User: What surface does this minibinder cover on its target, a DUF2383 domain-containing protein from Halomonas?

Target: MIDIKTLTLLPQNELLQASTLELKTWRRYRQLALRFLPYDAELSNRMTELGVACERRLEALRWAADNLGLGACVDLPALQDEPARAHPERFFVVDGATADQLLQEAMAAAMEAHRIARQLQAVNGTPELERPLLEYARQKQLECHILMESQTDQQKRA

Starting binder: SFEEEFKRLIKLAIKFGKLVRDFKKEEEYFGSDDEDFDAEEVVEEFKEFIKSLLKDLKKESPDYLDDYEFDFDQ

Predicted complex (target, then binder):
């Protein structure tokens, strides 16, 4: 019987964890791009760019899985997520306080995602995943920096 | 001015339609539905948002356009 800790360290579980995290992040940025559009088109465009970067990372993870013969194990339709938190009263952003709150939430999520990416990189025992996980973690770090700049720019606007 | 604000609303609607179209294409590509996101509901909320802005704009400049229907790209 495979131990739960052993299952966590298997390459398919590492790829599944990273892909699930990235899909959730992708959904966040696409929704933010729509939600920010009436308030600040430049902020909306920044969220769109972050979403495109998520798509590239999802494809990179799929390529890494395919190279290991694990593509079926990380099929995204099998990656059901838990529902998001309570829905906001209004979908579109109309003031700076709401924009700040949403950017803070995105930043906290990005920092947690970066922490998880570094953990996967550090515990990985599969040589073929060393470069993919290193690059994934480096891009999540850049994502955090981009969000910090966006939050700073939003606060200057407000 | 009324004309500048009306042009801004048109540009906003065009950009919104493009984003929604792109989202649907990419969601189909990745084969994943976001249970917390309903594109049709968001489109309806956007239409109501724009109608509200147009209503306010007409109150300030009633001699301008009576009706203008925004066309979202398919």
């Amino acid at each position: 019987m495979i131990d739960i800790k052993t299952l966590t360290l298997l390459p398919q579980n590492e790829l599944l964890q990273a892909s699930t995290l990235e899909l959730k992040t992708w959904r966040r940025y696409r929704q933010l791009a729509l939600r920010f559009l009436p308030y600040d088109a430049e902020l909306s465009n920044r969220m769109t760019e972050l979403g495109v970067a998520c798509e590239r990372r999802l494809e990179a993870l799929r390529w890494a899985a395919d190279n290991l013969g694990l593509g079926a194990c990380v099929d995204l339709p099998a990656l059901q997520d838990e529902p998001a938190r309570a829905h906001p009263e209004r979908f579109f952003v109309v003031d700076g306080a709401t924009a700040d709150q949403l950017l803070q939430e995105a930043m906290a999520a990005a920092m947690e995602a970066h922490r998880i990416a570094r953990q996967l990189q550090a515990v990985n025992g599969t040589p073929e995943l060393e470069r993919p996980l290193l690059e994934y973690a480096r891009q999540k770090q850049l994502e955090c920096h981009i969000l910090m700049e966006s939050q700073t720019d939003q606060q200057k606007r407000a | 001015s009324f004309e500048e604000e009306f042009k801004r609303l048109i540009k906003l609607a065009i950009k919104f339609g493009k984003l929604v179209r792109d989202f649907k294409k990419e969601e189909e590509y990745f084969g994943s539905d976001d249970e917390d996101f309903d594109a049709e509901e968001v489109v309806e909320e956007f239409k109501e948002f724009i109608k509200s802005l147009l209503k306010d704009l007409k109150k300030e400049s009633p001699d301008y356009l009576d009706d203008y229907e925004f066309d979202f790209d398919q």

Advisor: It covers a largely helical face. The target's Leu34, Leu37, Pro38, Phe91 and Phe92 form one hydrophobic patch, and Trp26 and Leu58 form another, bordered by Arg27, Arg30, Glu55 and Glu59. The binder reaches them with two helices and the connecting loop. All structures and outcomes here come from computation, not measurement.

User: The first mutant changes the binder's tyrosine 29 to glutamate, phenylalanine 30 to tyrosine and phenylalanine 49 to valine. What do those residues touch, and how does it fare?

Advisor: Tyr29 hydrogen-bonds to target Glu59, Phe30 rests against target Trp26, Glu55, Leu58 and Leu76, and Phe49 meets target Pro38 and Val94. The mutant scores below the starting design, which remains the incumbent. Glu29 has no lasting contact, Tyr30 keeps only Trp26, and Val49 only Pro38. Any of these losses could be responsible.

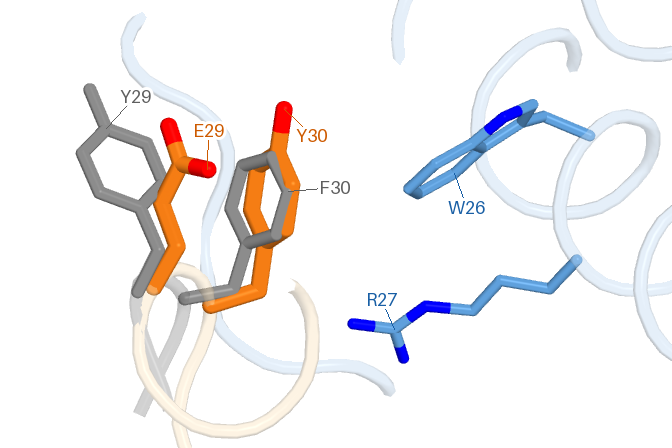
Tyrosine 29 to glutamate and phenylalanine 30 to tyrosine near target Trp26 and Arg27, with the old binder overlaid on the new pose, old side chains gray, new ones orange and target residues blue. The close-ups each come from a single predicted structure, whose polar contacts are dashed; a bond that most other predictions lack is treated as absent in the text.

User: What about leucine 12 to isoleucine? In the first helix, Leu12 lies against target Leu37 and Pro38.

Advisor: Predicted binding is essentially unchanged, and the incumbent stays. Ile12 touches the same pair, so these similarly sized hydrophobic side chains appear interchangeable.

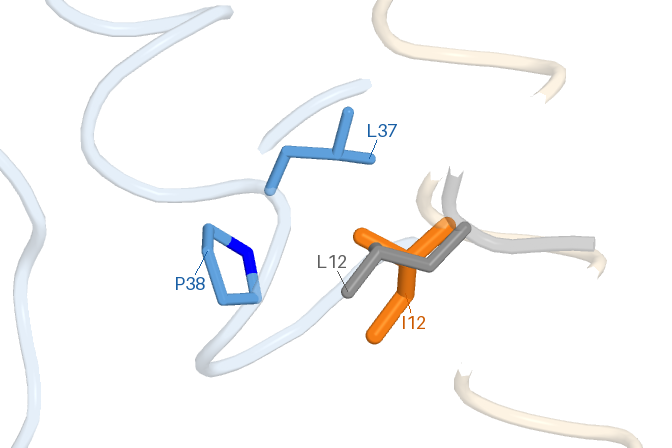
Leucine 12 to isoleucine beside target Leu37 and Pro38.

User: Further along that helix, Leu19 touches target Leu34. What does leucine 19 to methionine do?

Advisor: It is predicted to strengthen binding, and this mutant becomes the incumbent. Met19 retains Leu34 and adds target Ala33 and Leu37. Its longer, flexible side chain probably covers more of the hydrophobic patch.

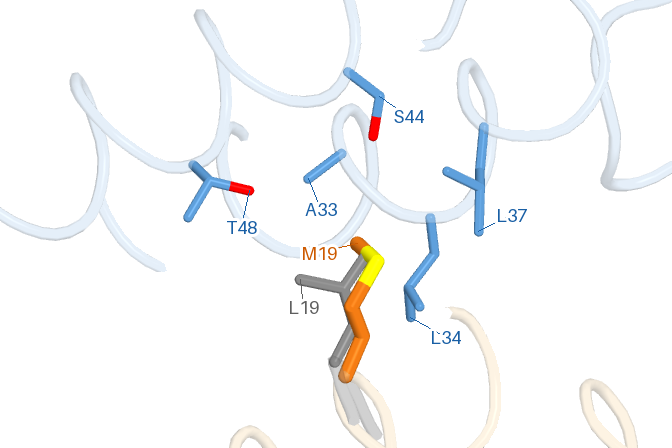
Leucine 19 to methionine among target Ala33, Leu34, Leu37, Ser44 and Thr48.

User: Suppose we combine leucine 12 to methionine, glutamate 26 to phenylalanine and phenylalanine 30 to glycine.

Advisor: In the incumbent, Leu12 meets target Leu37 and Pro38. Glu26 touches target Trp26 and forms a salt bridge with Arg30, but sits near the like-charged Glu55. Phe30 contacts target Trp26, Glu55, Leu58 and Arg62.

The predicted effect is negative, so none is kept. Met12 holds the same partners and Phe26 reaches Trp26, Glu55 and Leu58, but the salt bridge is gone and Gly30 makes no steady contact. Exchanging a large ring for glycine, which also tends to destabilize helices, is a plausible cause, though it is not isolated.

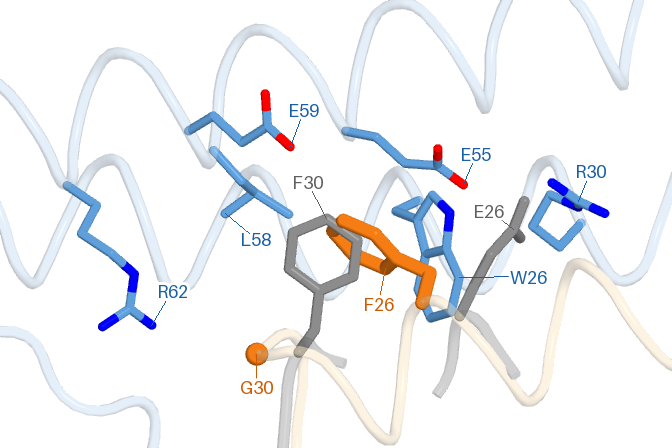
Glutamate 26 to phenylalanine and phenylalanine 30 to glycine near target Trp26, Arg30, Glu55, Leu58, Glu59 and Arg62.

User: And phenylalanine 2 to tyrosine, phenylalanine 30 to tryptophan and leucine 53 to glutamine?

Advisor: Of these, only Phe30 has lasting target contacts, the four just described. This mutant is expected to be a stronger binder, and all three replacements enter the incumbent. Trp30 keeps those four partners and adds target Leu23 and Glu59, while Tyr2 and Gln53 stay off the interface. The larger ring may fill the site better, although the other two could contribute through the binder's fold.

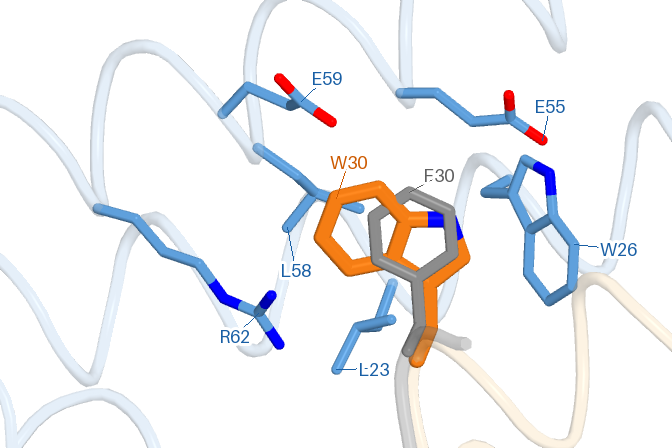
Phenylalanine 30 to tryptophan amid target Leu23, Trp26, Glu55, Leu58, Glu59 and Arg62.

User: How about phenylalanine 16 to methionine, phenylalanine 23 to glutamate and aspartate 36 to asparagine?

Advisor: Phe16 sits on target Leu34, Leu37 and Phe92, Phe23 on target Arg30 and Leu34, and the loop's Asp36 just grazes target His87. The mutant scores far below the incumbent and is dropped. It has no reliably predicted placement, so its contacts cannot be read. Removing two rings around Leu34 may undermine the interface, but no single replacement can be blamed.

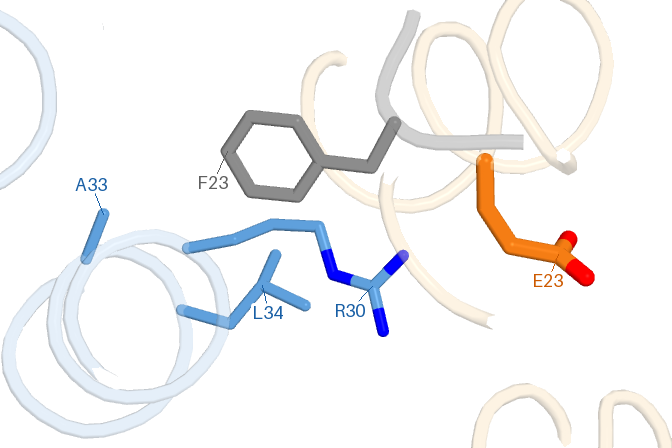
Phenylalanine 23 to glutamate near target Arg30, Ala33 and Leu34, with the mutant overlaid on the incumbent's pose.

User: Leu12 now touches just target Leu37. What happens with leucine 12 to glutamate?

Advisor: That is predicted to weaken binding greatly, so leucine stays. Glu12 touches target Leu37 and Pro38, while the binder's Met19 loses Leu37. The likely cost is pressing a charge against nonpolar groups that cannot replace its water.

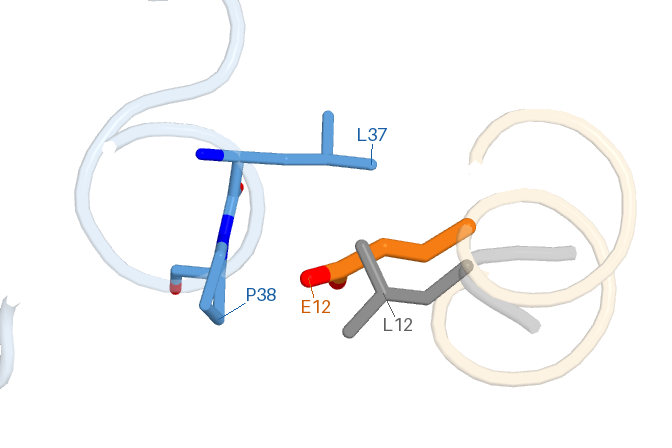
Leucine 12 to glutamate beside target Leu37 and Pro38.

User: In the second helix, Val42 nestles against target Phe91 and Phe92. How does valine 42 to phenylalanine compare?

Advisor: It scores below the incumbent and is set aside. Phe42 keeps Phe91 but loses Phe92, and a new salt bridge from binder Glu27 to target Arg27 evidently does not compensate. The ring may be too bulky to settle against both aromatics.

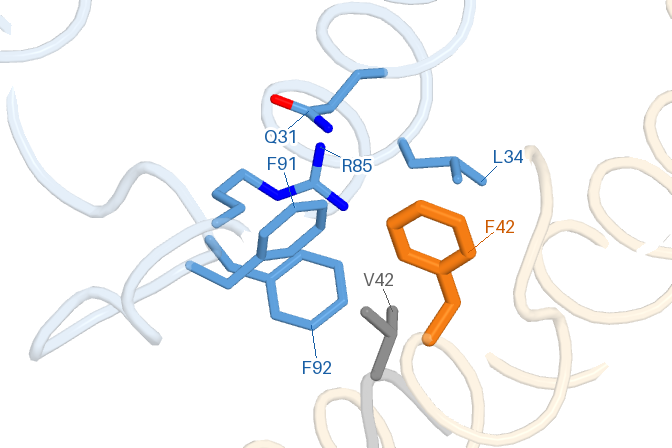
Valine 42 to phenylalanine near target Gln31, Leu34, Arg85, Phe91 and Phe92.

User: What of phenylalanine 23 to lysine, where the ring meets target Arg30 and Leu34?

Advisor: The mutant scores about level with the incumbent, which is retained. Lys23 keeps Leu34, perhaps through the hydrocarbon part of its side chain. Elsewhere, binder Glu45 gains a hydrogen bond to the backbone of target Phe92, and binder Phe37 loses target Gln31. A ring at 23 seems dispensable.

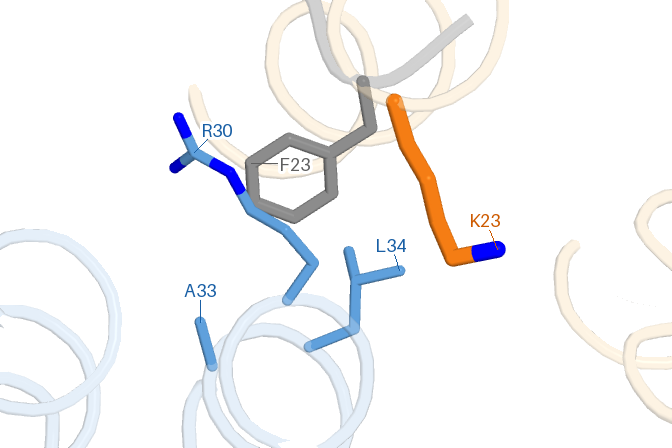
Phenylalanine 23 to lysine near target Arg30, Ala33 and Leu34.

User: Tyr29 only brushes target Glu59 and Arg62 in this incumbent. What does tyrosine 29 to leucine give?

Advisor: A binder expected to be weaker, so tyrosine remains. Leu29 has no persistent target contact, and binder Asp36 gains a salt bridge with target Arg85. These contacts explain the drop poorly, though leucine cannot make the hydrogen bond to Glu59 that tyrosine forms in some models.

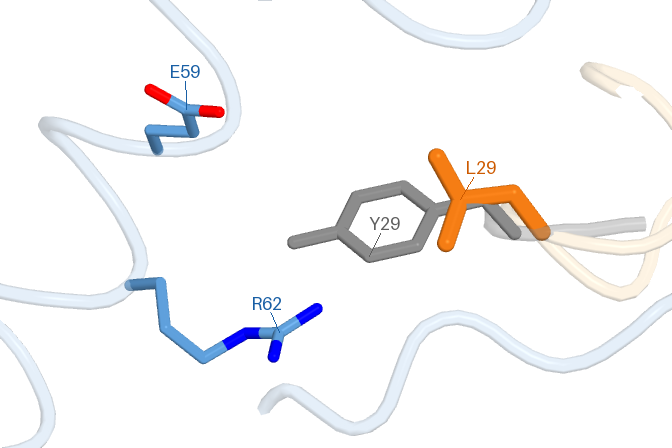
Tyrosine 29 to leucine near target Glu59 and Arg62.

User: Consider leucine 12 to isoleucine, tyrosine 29 to glutamate and serine 32 to lysine together.

Advisor: Leu12 touches target Leu37, Tyr29 skims target Glu59 and Arg62, and the loop's Ser32 contacts target Leu23 and hydrogen-bonds to Arg27. The predicted effect is strongly negative, and the incumbent stands.

Ile12 keeps Leu37, Glu29 has no steady partner, and Lys32 scarcely reaches Arg27. The binder's Trp30 also loses target Glu55 and Glu59. Isoleucine was neutral alone earlier, so suspicion falls on the other two, each bringing a charge toward a like charge on the target.

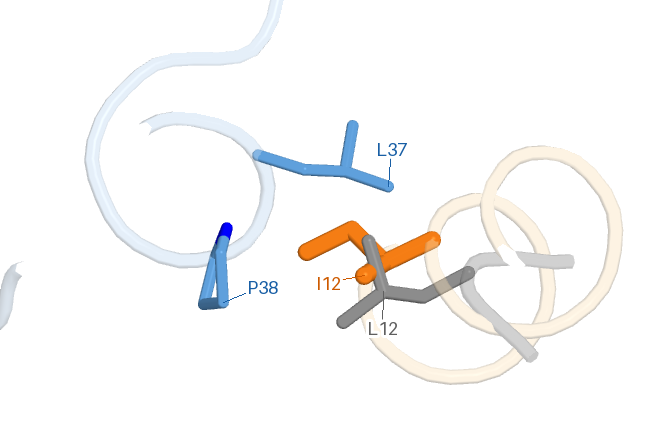
Leucine 12 to isoleucine beside target Leu37 and Pro38.

User: Back at Val42, against target Phe91 and Phe92, what about valine 42 to glutamate?

Advisor: This mutant is expected to be a much weaker binder and is not kept. Glu42 holds only Phe91. Like phenylalanine here, it loses Phe92, and it probably pays further for putting a charge against an aromatic surface.

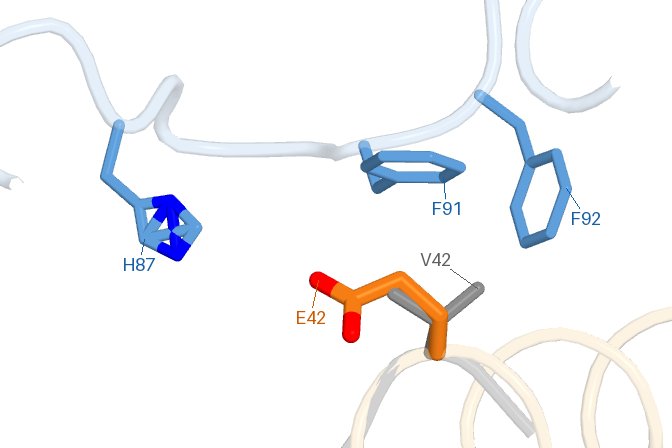
Valine 42 to glutamate near target His87, Phe91 and Phe92.

User: The binder's Glu27, in the first helix, leans on target Trp26. How does glutamate 27 to leucine fare?

Advisor: The predicted effect is positive, making this the incumbent. Leu27 contacts target Trp26 and Arg27, and binder Asp34 gains a salt bridge with that arginine. Leucine likely suits the tryptophan ring and the arginine's hydrocarbon stem better than a carboxylate does.

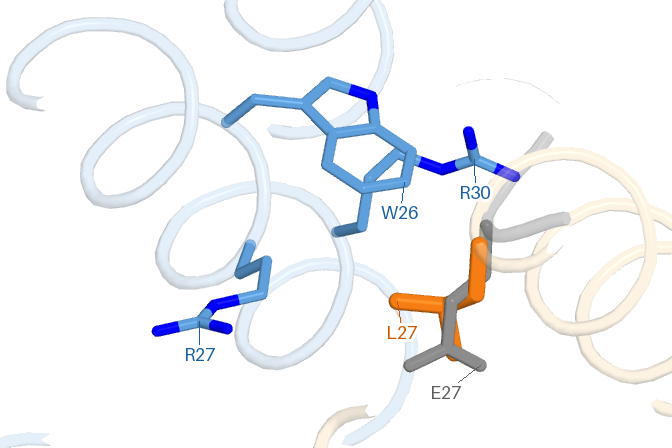
Glutamate 27 to leucine beside target Trp26, Arg27 and Arg30.

User: What about leucine 12 to threonine, glutamate 26 to proline and serine 32 to tryptophan?

Advisor: Leu12 rests on target Leu37, Glu26 touches target Trp26 near Glu55, and Ser32 meets target Leu23 while hydrogen-bonding to Arg27. Together the replacements are predicted to weaken binding, and none is carried forward.

Thr12 keeps Leu37, Pro26 touches Trp26 and Glu55, and Trp32 spreads over target Leu23, Trp26, Leu58 and Leu76. However, the hydrogen bonds from binder positions 29 and 32 disappear, and binder Trp30 loses Leu23. Proline may distort the helix, or the two tryptophans may compete for space.

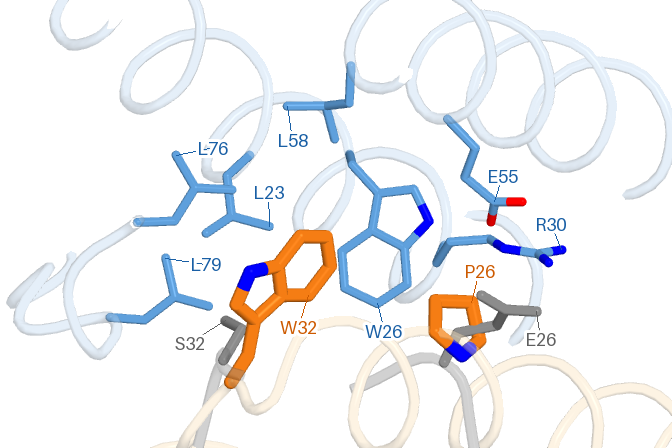
Serine 32 to tryptophan and glutamate 26 to proline near target Leu23, Trp26, Arg30, Glu55, Leu58, Leu76 and Leu79.

User: Lys15 lies along target Leu37 and hydrogen-bonds to Asn45. What does lysine 15 to arginine change?

Advisor: Predicted binding holds roughly steady, so lysine stays. Arg15 keeps Leu37 and hydrogen-bonds instead to target Ser44 and the backbone of Ala41, apparently an even trade.

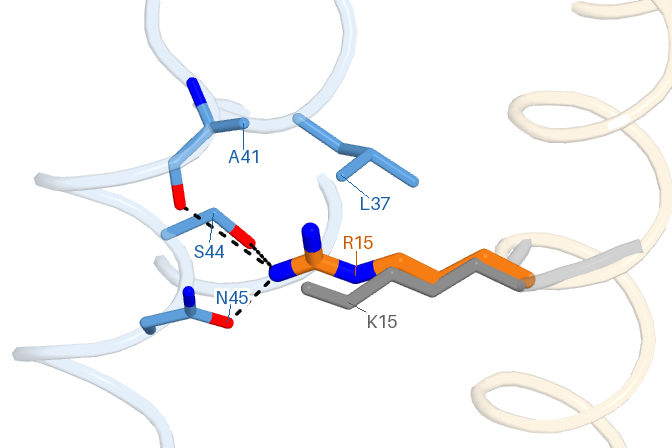
Lysine 15 to arginine near target Leu37, Ala41, Ser44 and Asn45.

User: And leucine 12 to isoleucine in the present incumbent, where Leu12 touches target Leu37?

Advisor: The two score about the same, and leucine remains. Ile12 keeps Leu37. The binder's Met19 loses that contact and Asp34 loses its salt bridge, with little apparent cost.

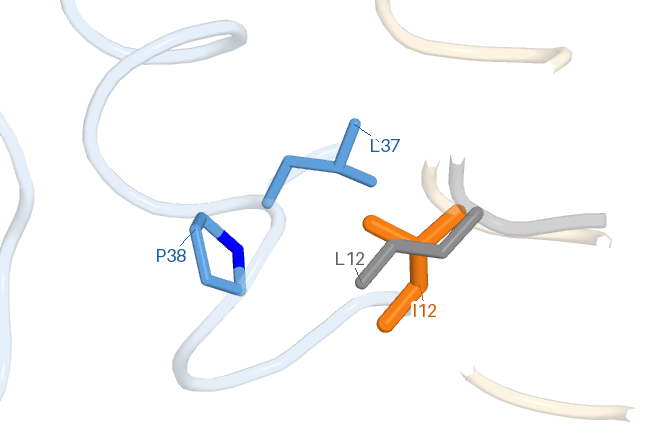
Leucine 12 to isoleucine beside target Leu37 and Pro38.

User: In the loop, Asp33 hardly reaches target Asp81. What about aspartate 33 to glutamate?

Advisor: There is no clear predicted effect, and the incumbent is unchanged. Glu33 only grazes target Arg27, as suits a peripheral position. Binder Trp30 loses target Glu55 and Asp34 again loses its salt bridge, suggesting neither contact is decisive.

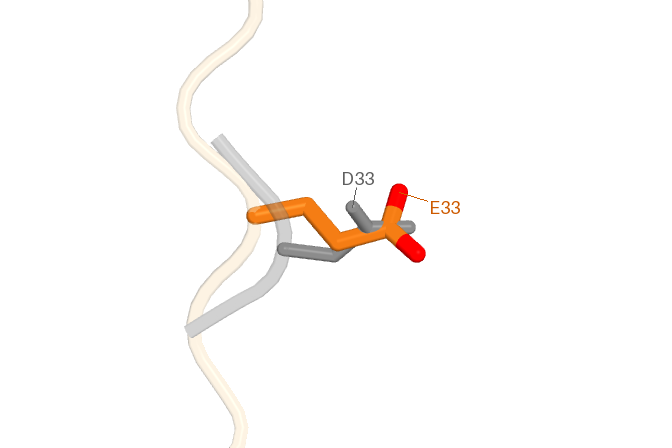
Aspartate 33 to glutamate, with no target residue close enough to be drawn.

User: Which design comes out best, and what does this target want from a binder?

Advisor: The best carries phenylalanine 2 to tyrosine, leucine 19 to methionine, glutamate 27 to leucine, phenylalanine 30 to tryptophan and leucine 53 to glutamine. It scores far above the start, with a confidently predicted interface.

Final binder: SYEEEFKRLIKLAIKFGKMVRDFKKELEYWGSDDEDFDAEEVVEEFKEFIKSQLKDLKKESPDYLDDYEFDFDQ

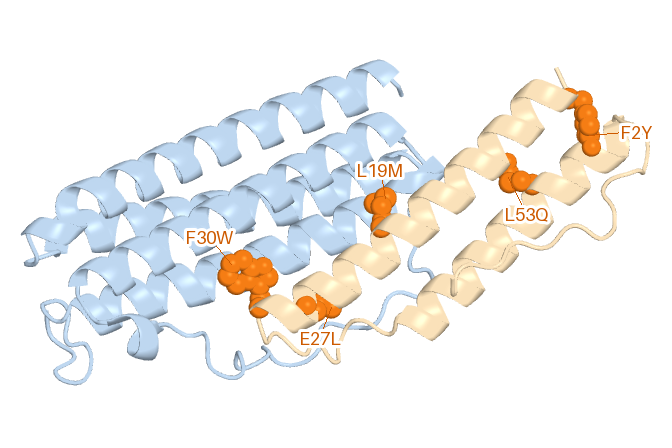
The whole final complex, with the target pale blue, the binder pale orange and side chains that differ from the start as orange spheres.

The predictions favor nonpolar coverage of both patches. Around target Leu34 and Leu37, that means leucine or isoleucine at binder position 12 and methionine at 19, alongside Phe16, which is never varied alone. Against target Phe91 and Phe92, they favor a compact valine at 42. Around target Trp26, they favor leucine at 27 and probably tryptophan at 30. At the polar rim, Tyr29 is worth keeping, as perhaps is Ser32, while arginine at 15, lysine at 23 and glutamate at 33 are tolerated.

Above all, the predictions argue against glutamate at 12 or 42, and also against phenylalanine at 42 and leucine at 29. Proline at 26, glycine at 30 and like charges facing target Glu59 or Arg27 are suspect, though seen only in combination with other replacements.